Engineer: The target is a bacterial DUF721 domain-containing protein: MARSEPKSLESLLPRVLARLAGESGKGHALAPVWEAVVGPHLARHTTPQALHGTTLVVAVTGAQWAQSLESEAASLCEQLNARLGPDTVKSLSFTFQVARR

The starting nanobody, numbered sequentially along its chain: QVQLVESGGGLVQAGGSLRLSCAASRSSLSDYGIGWYRQAPGKQRELVADISTGRIIFYADSVKGRFTIARDNAKNTAYLQMNSLKPEDTAVYYCNAAENAGSDDELWGQGTQVTVSS

Structure prediction before any mutation:
Amino acid sequence: MARSEPKSLESLLPRVLARLAGESGKGHALAPVWEAVVGPHLARHTTPQALHGTTLVVAVTGAQWAQSLESEAASLCEQLNARLGPDTVKSLSFTFQVARR
Amino acid sequence: QVQLVESGGGLVQAGGSLRLSCAASRSSLSDYGIGWYRQAPGKQRELVADISTGRIIFYADSVKGRFTIARDNAKNTAYLQMNSLKPEDTAVYYCNAAENAGSDDELWGQGTQVTVSS
Repeated sequence: MARSEPKSLESLLPRVLARLAGESGKGHALAPVWEAVVGPHLARHTTPQALHGTTLVVAVTGAQWAQSLESEAASLCEQLNARLGPDTVKSLSFTFQVARR
Repeated sequence: QVQLVESGGGLVQAGGSLRLSCAASRSSLSDYGIGWYRQAPGKQRELVADISTGRIIFYADSVKGRFTIARDNAKNTAYLQMNSLKPEDTAVYYCNAAENAGSDDELWGQGTQVTVSS
């Protein structure tokens, strides 16, 4: 018999990824959730690196990306938390990284 | 043939405004992130503005505060409102729709010319 709230593995995977990212200190496990929220264009220039407590550290390839993400921070956190669980991400922090190939 | 059609380009004086539209005729845009790119002669194509399916927005520094991207999923259309235009905004503007970060899944329009005279 199904549990009281059976869910597909796809709906549960983001929460597992959030736990792994927090435990490892590496946010790359969150890349699929990040791309789903920010979209493919922005994901080419922004990479989740780490989740420290409720602060998501995001590597960006230029300051304009950080400024744009900061201007959207409330909506971004809300949409991330809809996938990762409530109160998972409350703030963003940025690091600068050379563009990936 | 072409799945995305841009419109709204043209010639305008510096300080003027234009509104670009990107309409899809065969596919719903609601599952796509929409980007506006531009390419001036002799330069590489650059991302100007982007809006995700969840309405997370990016603007290039050169246009922030002057350009506004929007999407209207009910009309299957995306828009780029361009205000306070400068001669350096002169370029062919392309609409791009993508479901993921890979370049193989991108849909491009034919482009619309924007020319800003001083």

Analyst: Every structure and binding effect here is computed, not measured.

Engineer: What happens to the nanobody with tyrosine in place of Thr53 in CDR2, and serine, valine and tyrosine in place of Ala98, Glu99 and Ala101 in CDR3?

Analyst: The starting design has no reliable pose, so their contacts are unknown. The mutations are predicted to destabilize the complex, and no dependable pose emerges to explain why.

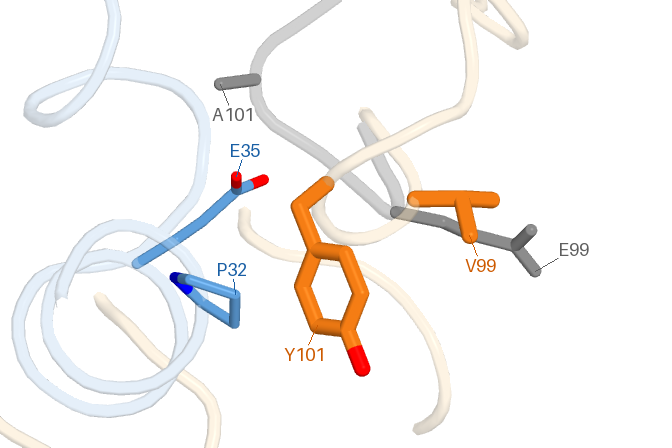
Tyrosine in place of Ala101 and valine in place of Glu99 near target Pro32 and Glu35, with old side chains gray, new ones orange and target residues blue. The close-ups each come from a single predicted structure, whose polar contacts are dashed; the text follows the consensus of the predictions, so the two can differ.

Engineer: And asparagine in place of Gly33 and leucine in place of Ile34, both in CDR1, with leucine in place of Phe58 in CDR2?

Analyst: Again there are no known contacts to start from. This set is also predicted to destabilize the complex, and the pose stays unresolved.

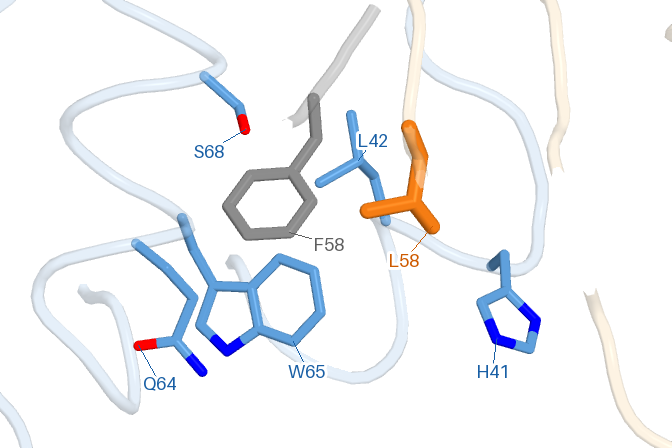
Leucine in place of Phe58 near target Leu42, Trp65 and Ser68.

Engineer: What about proline in place of Ser103 and aspartate in place of Glu106?

Analyst: Neither CDR3 residue has a known partner beforehand. The pair is predicted to stabilize the complex and becomes the current lead. A credible pose appears, with Asp106 salt-bridged to target Arg44. Pro103 makes no consistent contact but may stiffen the loop, so either mutation could be responsible.

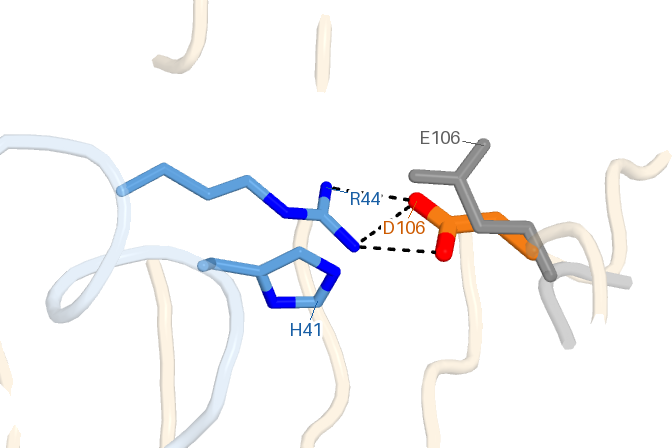
Aspartate in place of Glu106 near target His41 and Arg44.

Engineer: From there, leucine in place of Gly33, glutamine in place of Phe58 and isoleucine in place of Glu99?

Analyst: Phe58 rests on target Leu42 and Ser68, Gly33 grazes target His41, and Glu99 skims target Glu35 and Pro40. The design is predicted to destabilize the complex greatly, leaving no trustworthy pose. Polar glutamine may be a poor partner for Leu42, and leucine may crowd position 33.

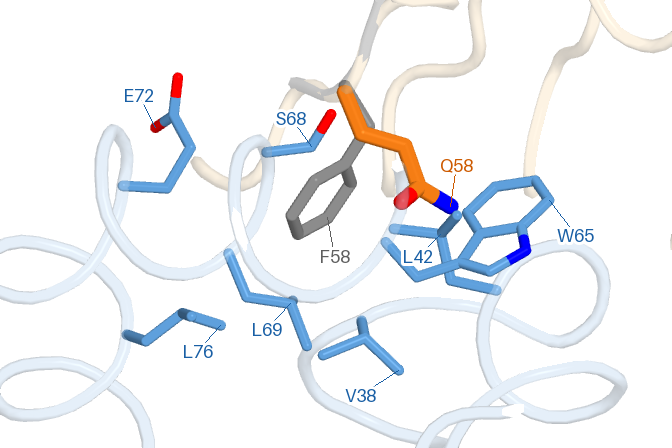
Glutamine in place of Phe58, overlaid on the earlier pose, near target Leu42, Trp65 and Ser68.

Engineer: Suppose we put leucine in place of Ile34, threonine in place of Gly35, proline in place of Ser52 and isoleucine in place of Thr53.

Analyst: Ser52 hydrogen-bonds to the backbone of target Val37 and lies against Val38. Ile34 and Gly35 brush target His41, and Thr53 brushes Ala36. Together the mutations are predicted to destabilize the complex severely, and the pose is lost. Proline cannot donate that hydrogen bond, which is one possible cause.

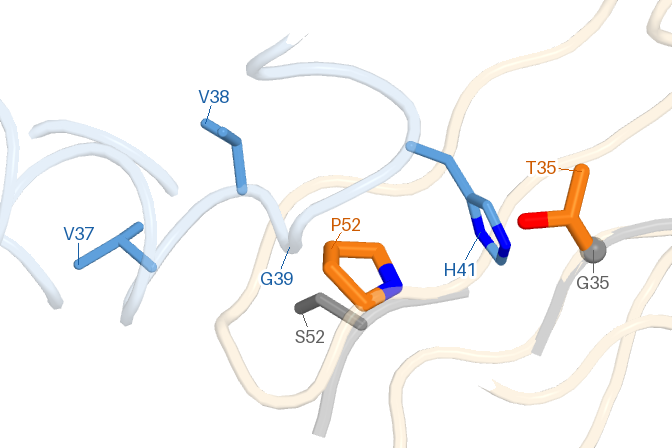
Proline in place of Ser52 and threonine in place of Gly35, overlaid on the earlier pose, near target Val37 and His41.

Engineer: How about phenylalanine in place of Ile56, lysine in place of Ile57, leucine in place of Glu99 and lysine in place of Ala101?

Analyst: Ile56 sits on target Ser75 and Leu76. Ile57 only grazes target Glu72, while Glu99 and Ala101 hover by Glu35. This design is predicted to stabilize the complex, and all four mutations carry into the current lead. Phe56 spreads over target Val38, Leu42, Glu72, Leu76 and Gln79. Lys101 forms a salt bridge with target Glu35 and a backbone hydrogen bond to Arg44, while Lys57 and Leu99 stay peripheral. Fuller hydrophobic packing and better charge matching probably outweigh the contacts lost elsewhere.

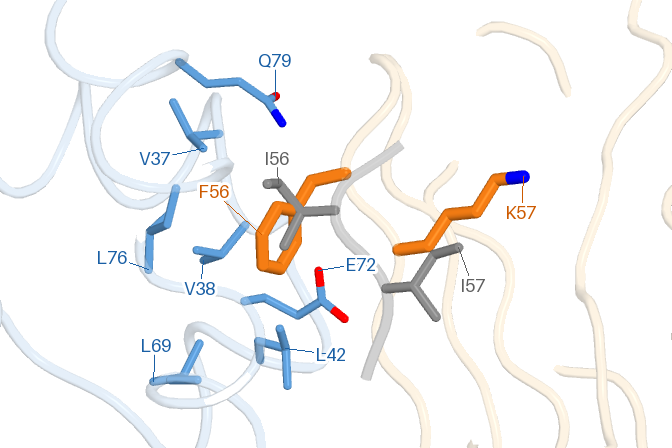
Phenylalanine in place of Ile56 and lysine in place of Ile57 near target Val38, Leu42, Glu72 and Leu76.

Engineer: Then lysine in place of Phe58 and phenylalanine in place of Asn100?

Analyst: Phe58 now covers target Leu42, Trp65 and Ser68, and Asn100 has a backbone hydrogen bond to target Arg44. The pair is predicted to destabilize the complex sharply, with no reliable pose. Burying a charge against leucine and tryptophan is likely costly, though Phe100 may contribute.

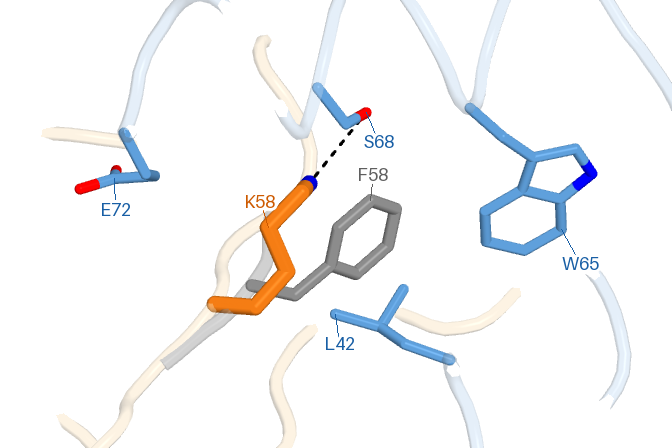
Lysine in place of Phe58 near target Leu42 and Trp65.

Engineer: What do asparagine in place of Gly33, leucine in place of Asn96 and isoleucine in place of Leu99 do?

Analyst: Asn96 in CDR3 hydrogen-bonds to target His41, and the other two lightly touch target Pro40. The mutations are predicted to destabilize the complex. Asn33 gains a hydrogen bond to His41, but Leu96 can only pack against it, and the nanobody's framework Tyr37 loses contact with it. The histidine may prefer its original partners.

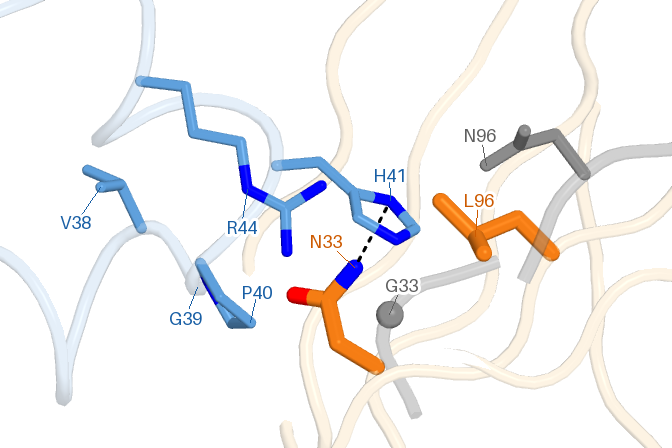
Asparagine in place of Gly33 and leucine in place of Asn96 near target Pro40 and His41.

Engineer: And proline in place of Gly35 with tyrosine in place of Pro103?

Analyst: These have only glancing contact with target His41 and Arg44, respectively. The combination is predicted to destabilize the complex heavily, and the pose becomes uncertain. Proline may distort the strand that typically runs through position 35.

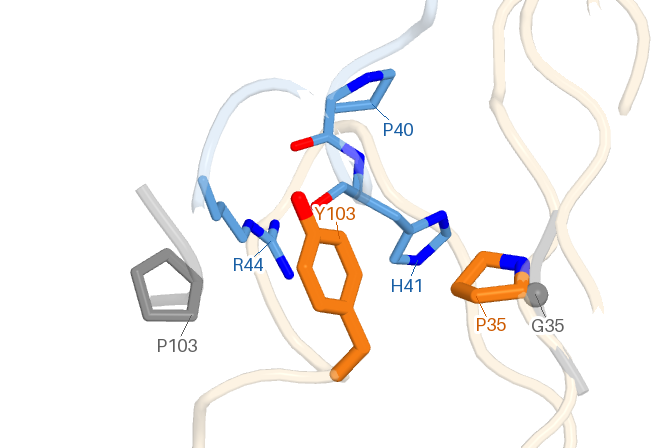
Tyrosine in place of Pro103 and proline in place of Gly35, overlaid on the earlier pose, near target His41 and Arg44.

Engineer: What if it is threonine in place of Gly35, glutamine in place of Arg55 and again tyrosine in place of Pro103?

Analyst: Arg55 in CDR2 just reaches target Gln79, and the others skim His41 and Arg44 as before. Predicted stability is essentially unchanged, so the current lead stays. Thr35 hydrogen-bonds to target His41 and Tyr103 leans on Arg44, perhaps offset by the nanobody's Tyr37 leaving His41. Since Tyr103 is tolerated here, Pro35 is the likelier cause of the previous loss.

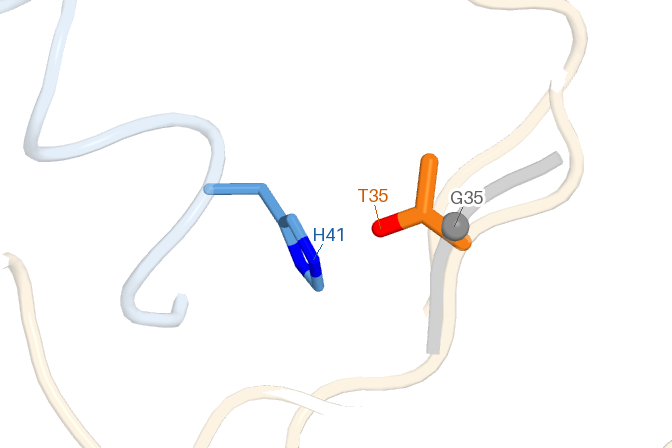
Threonine in place of Gly35 beside target His41.

Engineer: Consider tyrosine in place of Phe56, asparagine in place of Tyr59, arginine in place of Lys101 and histidine in place of Asp106.

Analyst: Phe56 covers the patch around target Leu42, Tyr59 makes a backbone hydrogen bond to target Ser68, and Lys101 and Asp106 hold the salt bridges. The design is predicted to destabilize the complex greatly and has no credible pose. Removing the charge opposite target Arg44 and adding a hydroxyl to a hydrophobic patch could both matter.

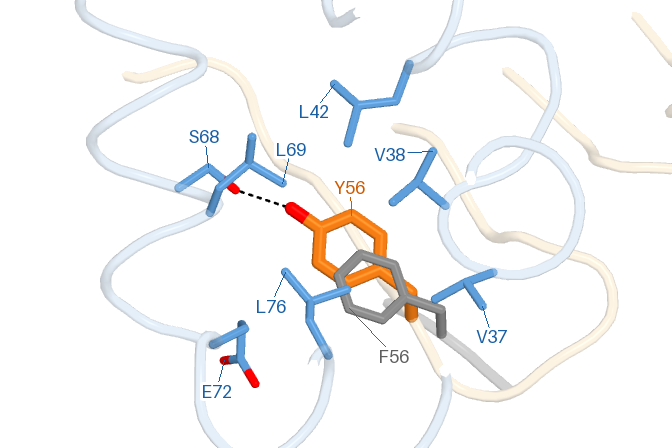
Tyrosine in place of Phe56 near target Val38, Leu42 and Leu76.

Engineer: What of asparagine in place of Ser52, glycine in place of both Arg55 and Lys101, and aspartate in place of Gly102?

Analyst: On the target, Ser52 bonds to Val37, Arg55 grazes Gln79, Lys101 pairs with Glu35, and Gly102 has a backbone hydrogen bond to Arg44. These mutations are predicted to destabilize the complex strongly. Asn52 keeps its bond, but Gly55 loses steady contact, and CDR3 gives up the Glu35 salt bridge and the backbone bonds from positions 101 and 102 to Arg44. That weaker CDR3 grip is the likely reason.

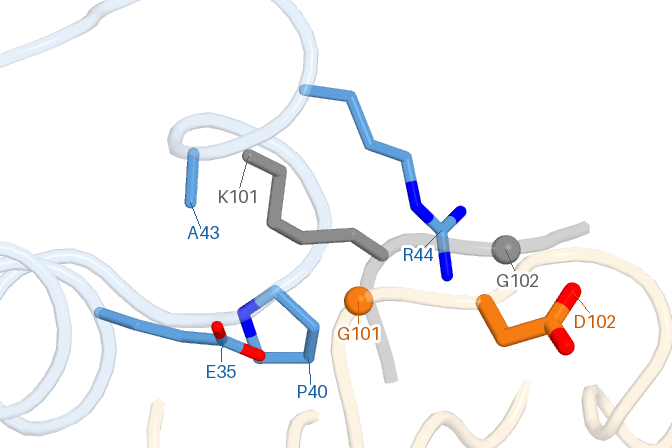
Glycine in place of Lys101 and aspartate in place of Gly102 near target Glu35 and Arg44.

Engineer: And alanine in place of Gly33, asparagine in place of Ser52 and leucine in place of Phe58?

Analyst: Gly33 skims target Pro40 and His41, Ser52 bonds to target Val37, and Phe58 covers target Leu42, Trp65 and Ser68. The trio is predicted to stabilize the complex and becomes the current lead. Ala33 nestles against Pro40, Asn52 retains the bond, and Leu58 also reaches target Leu69. Framework Asp61 gains hydrogen bonds to the backbone of target Gln64 and Ala66, suggesting a closer fit. Asn52 and Leu58 each appear in an earlier losing design, so a group's result is no verdict on each member.

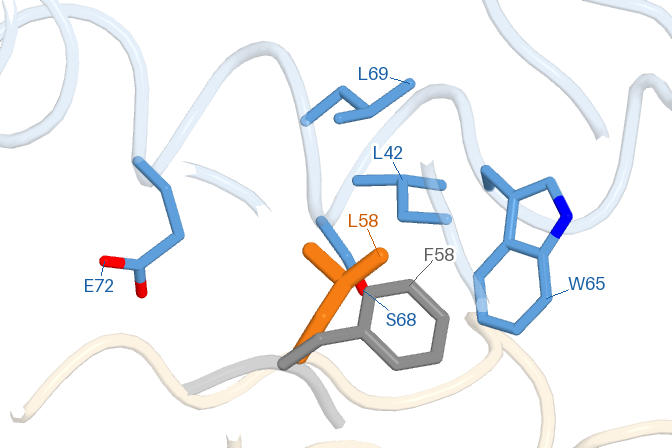
Leucine in place of Phe58 near target Leu42, Trp65 and Leu69.

Engineer: How does it fare with tyrosine in place of both Asn52 and Phe56, and leucine in place of both Tyr59 and Lys101?

Analyst: On the target, Asn52 bonds to Val37, Phe56 contacts Val38, Leu42, Glu72 and Leu76, Tyr59 bonds to Ser68, and Lys101 pairs with Glu35. The set is predicted to destabilize the complex. Leu59 preserves its backbone bond, but Tyr52 trades its hydrogen bond for packing, Tyr56 keeps only the two leucines, and Leu101 cannot form the salt bridge. The added packing apparently fails to repay those losses.

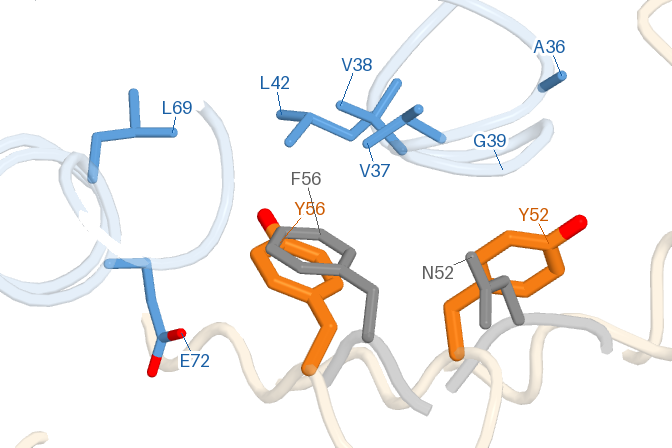
Tyrosine in place of Phe56 and Asn52 near target Val37, Val38 and Leu42.

Engineer: What about asparagine in place of Gly35, lysine in place of Arg55, glycine in place of Tyr59 and leucine in place of Gly102?

Analyst: Arg55 now lies against target Gln79, Tyr59 bonds to target Ser68, and the glycines brush target His41 and Arg44. This design is predicted to destabilize the complex drastically, leaving no dependable pose. Swapping glycines in and out may disturb the backbone, but the cause is unclear.

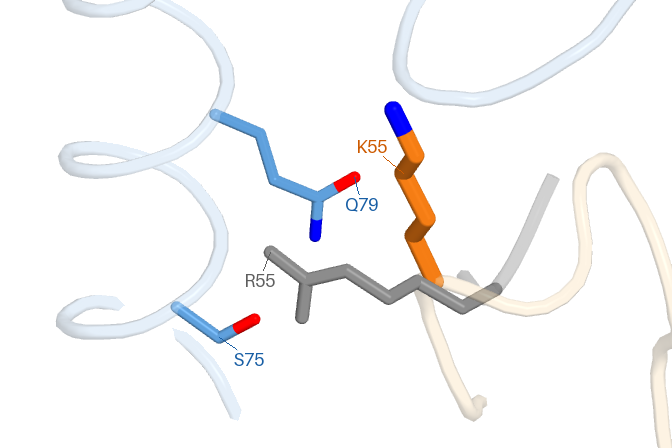
Lysine in place of Arg55 near target Ser75 and Gln79.

Engineer: And glycine in place of Arg55 with asparagine in place of Gly102?

Analyst: Arg55 rests on target Gln79, and Gly102 grazes target Arg44. The pair is predicted to destabilize the complex. Gly55 hardly reaches Gln79, while Asn102 adds no contact. Leu58 also slips off target Trp65 and Asp61 off target Gln64, so the binder may shift unfavorably, despite a new salt bridge from its Lys64 to target Glu72.

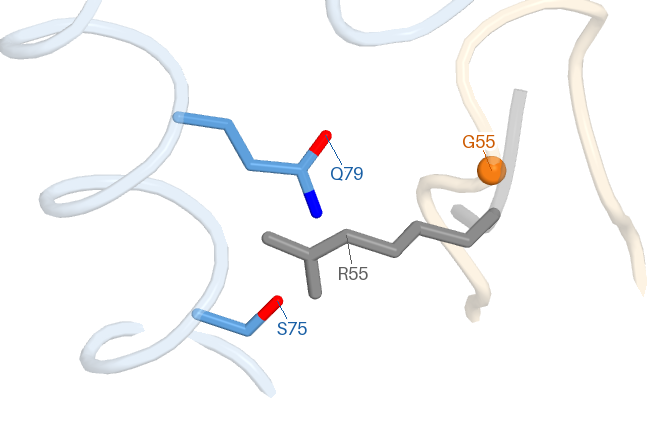
Glycine in place of Arg55 near target Ser75 and Gln79.

Engineer: Which design comes out best overall?

Analyst: The one carrying Ala33, Asn52, Phe56, Lys57, Leu58, Leu99, Lys101, Pro103 and Asp106. It is predicted to form a far more stable complex than the start, with moderate confidence in the interface: QVQLVESGGGLVQAGGSLRLSCAASRSSLSDYAIGWYRQAPGKQRELVADINTGRFKLYADSVKGRFTIARDNAKNTAYLQMNSLKPEDTAVYYCNAALNKGPDDDLWGQGTQVTVSS

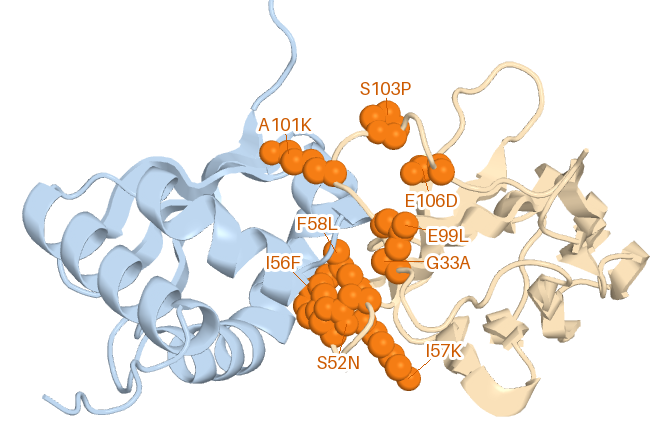
The final complex, target pale blue and binder pale orange, with side chains that differ from the start as orange spheres.

Engineer: So what does this target want from a binder?

Analyst: The predictions favor hydrophobic CDR2 side chains on its helices: phenylalanine at 56 against Val38, Leu42 and Leu76, and leucine at 58 against Leu42, Trp65 and Leu69. In CDR3 they favor complementary charges, with lysine at 101 for target Glu35 and aspartate at 106 for target Arg44.

They also favor a small residue at 33 beside target Pro40, a compact hydrogen-bond donor at 52 for the backbone of target Val37, and polar partners for target His41, supplied by the binder's Asp50 and Asn96. Framework Leu47 and Asp61 extend the interface around target Trp65.

They disfavor designs with polar or charged residues at 58, tyrosine at 56, proline at 35 or 52, or the loss of either CDR3 salt bridge. Because the mutations come in groups, each single-position preference remains an inference.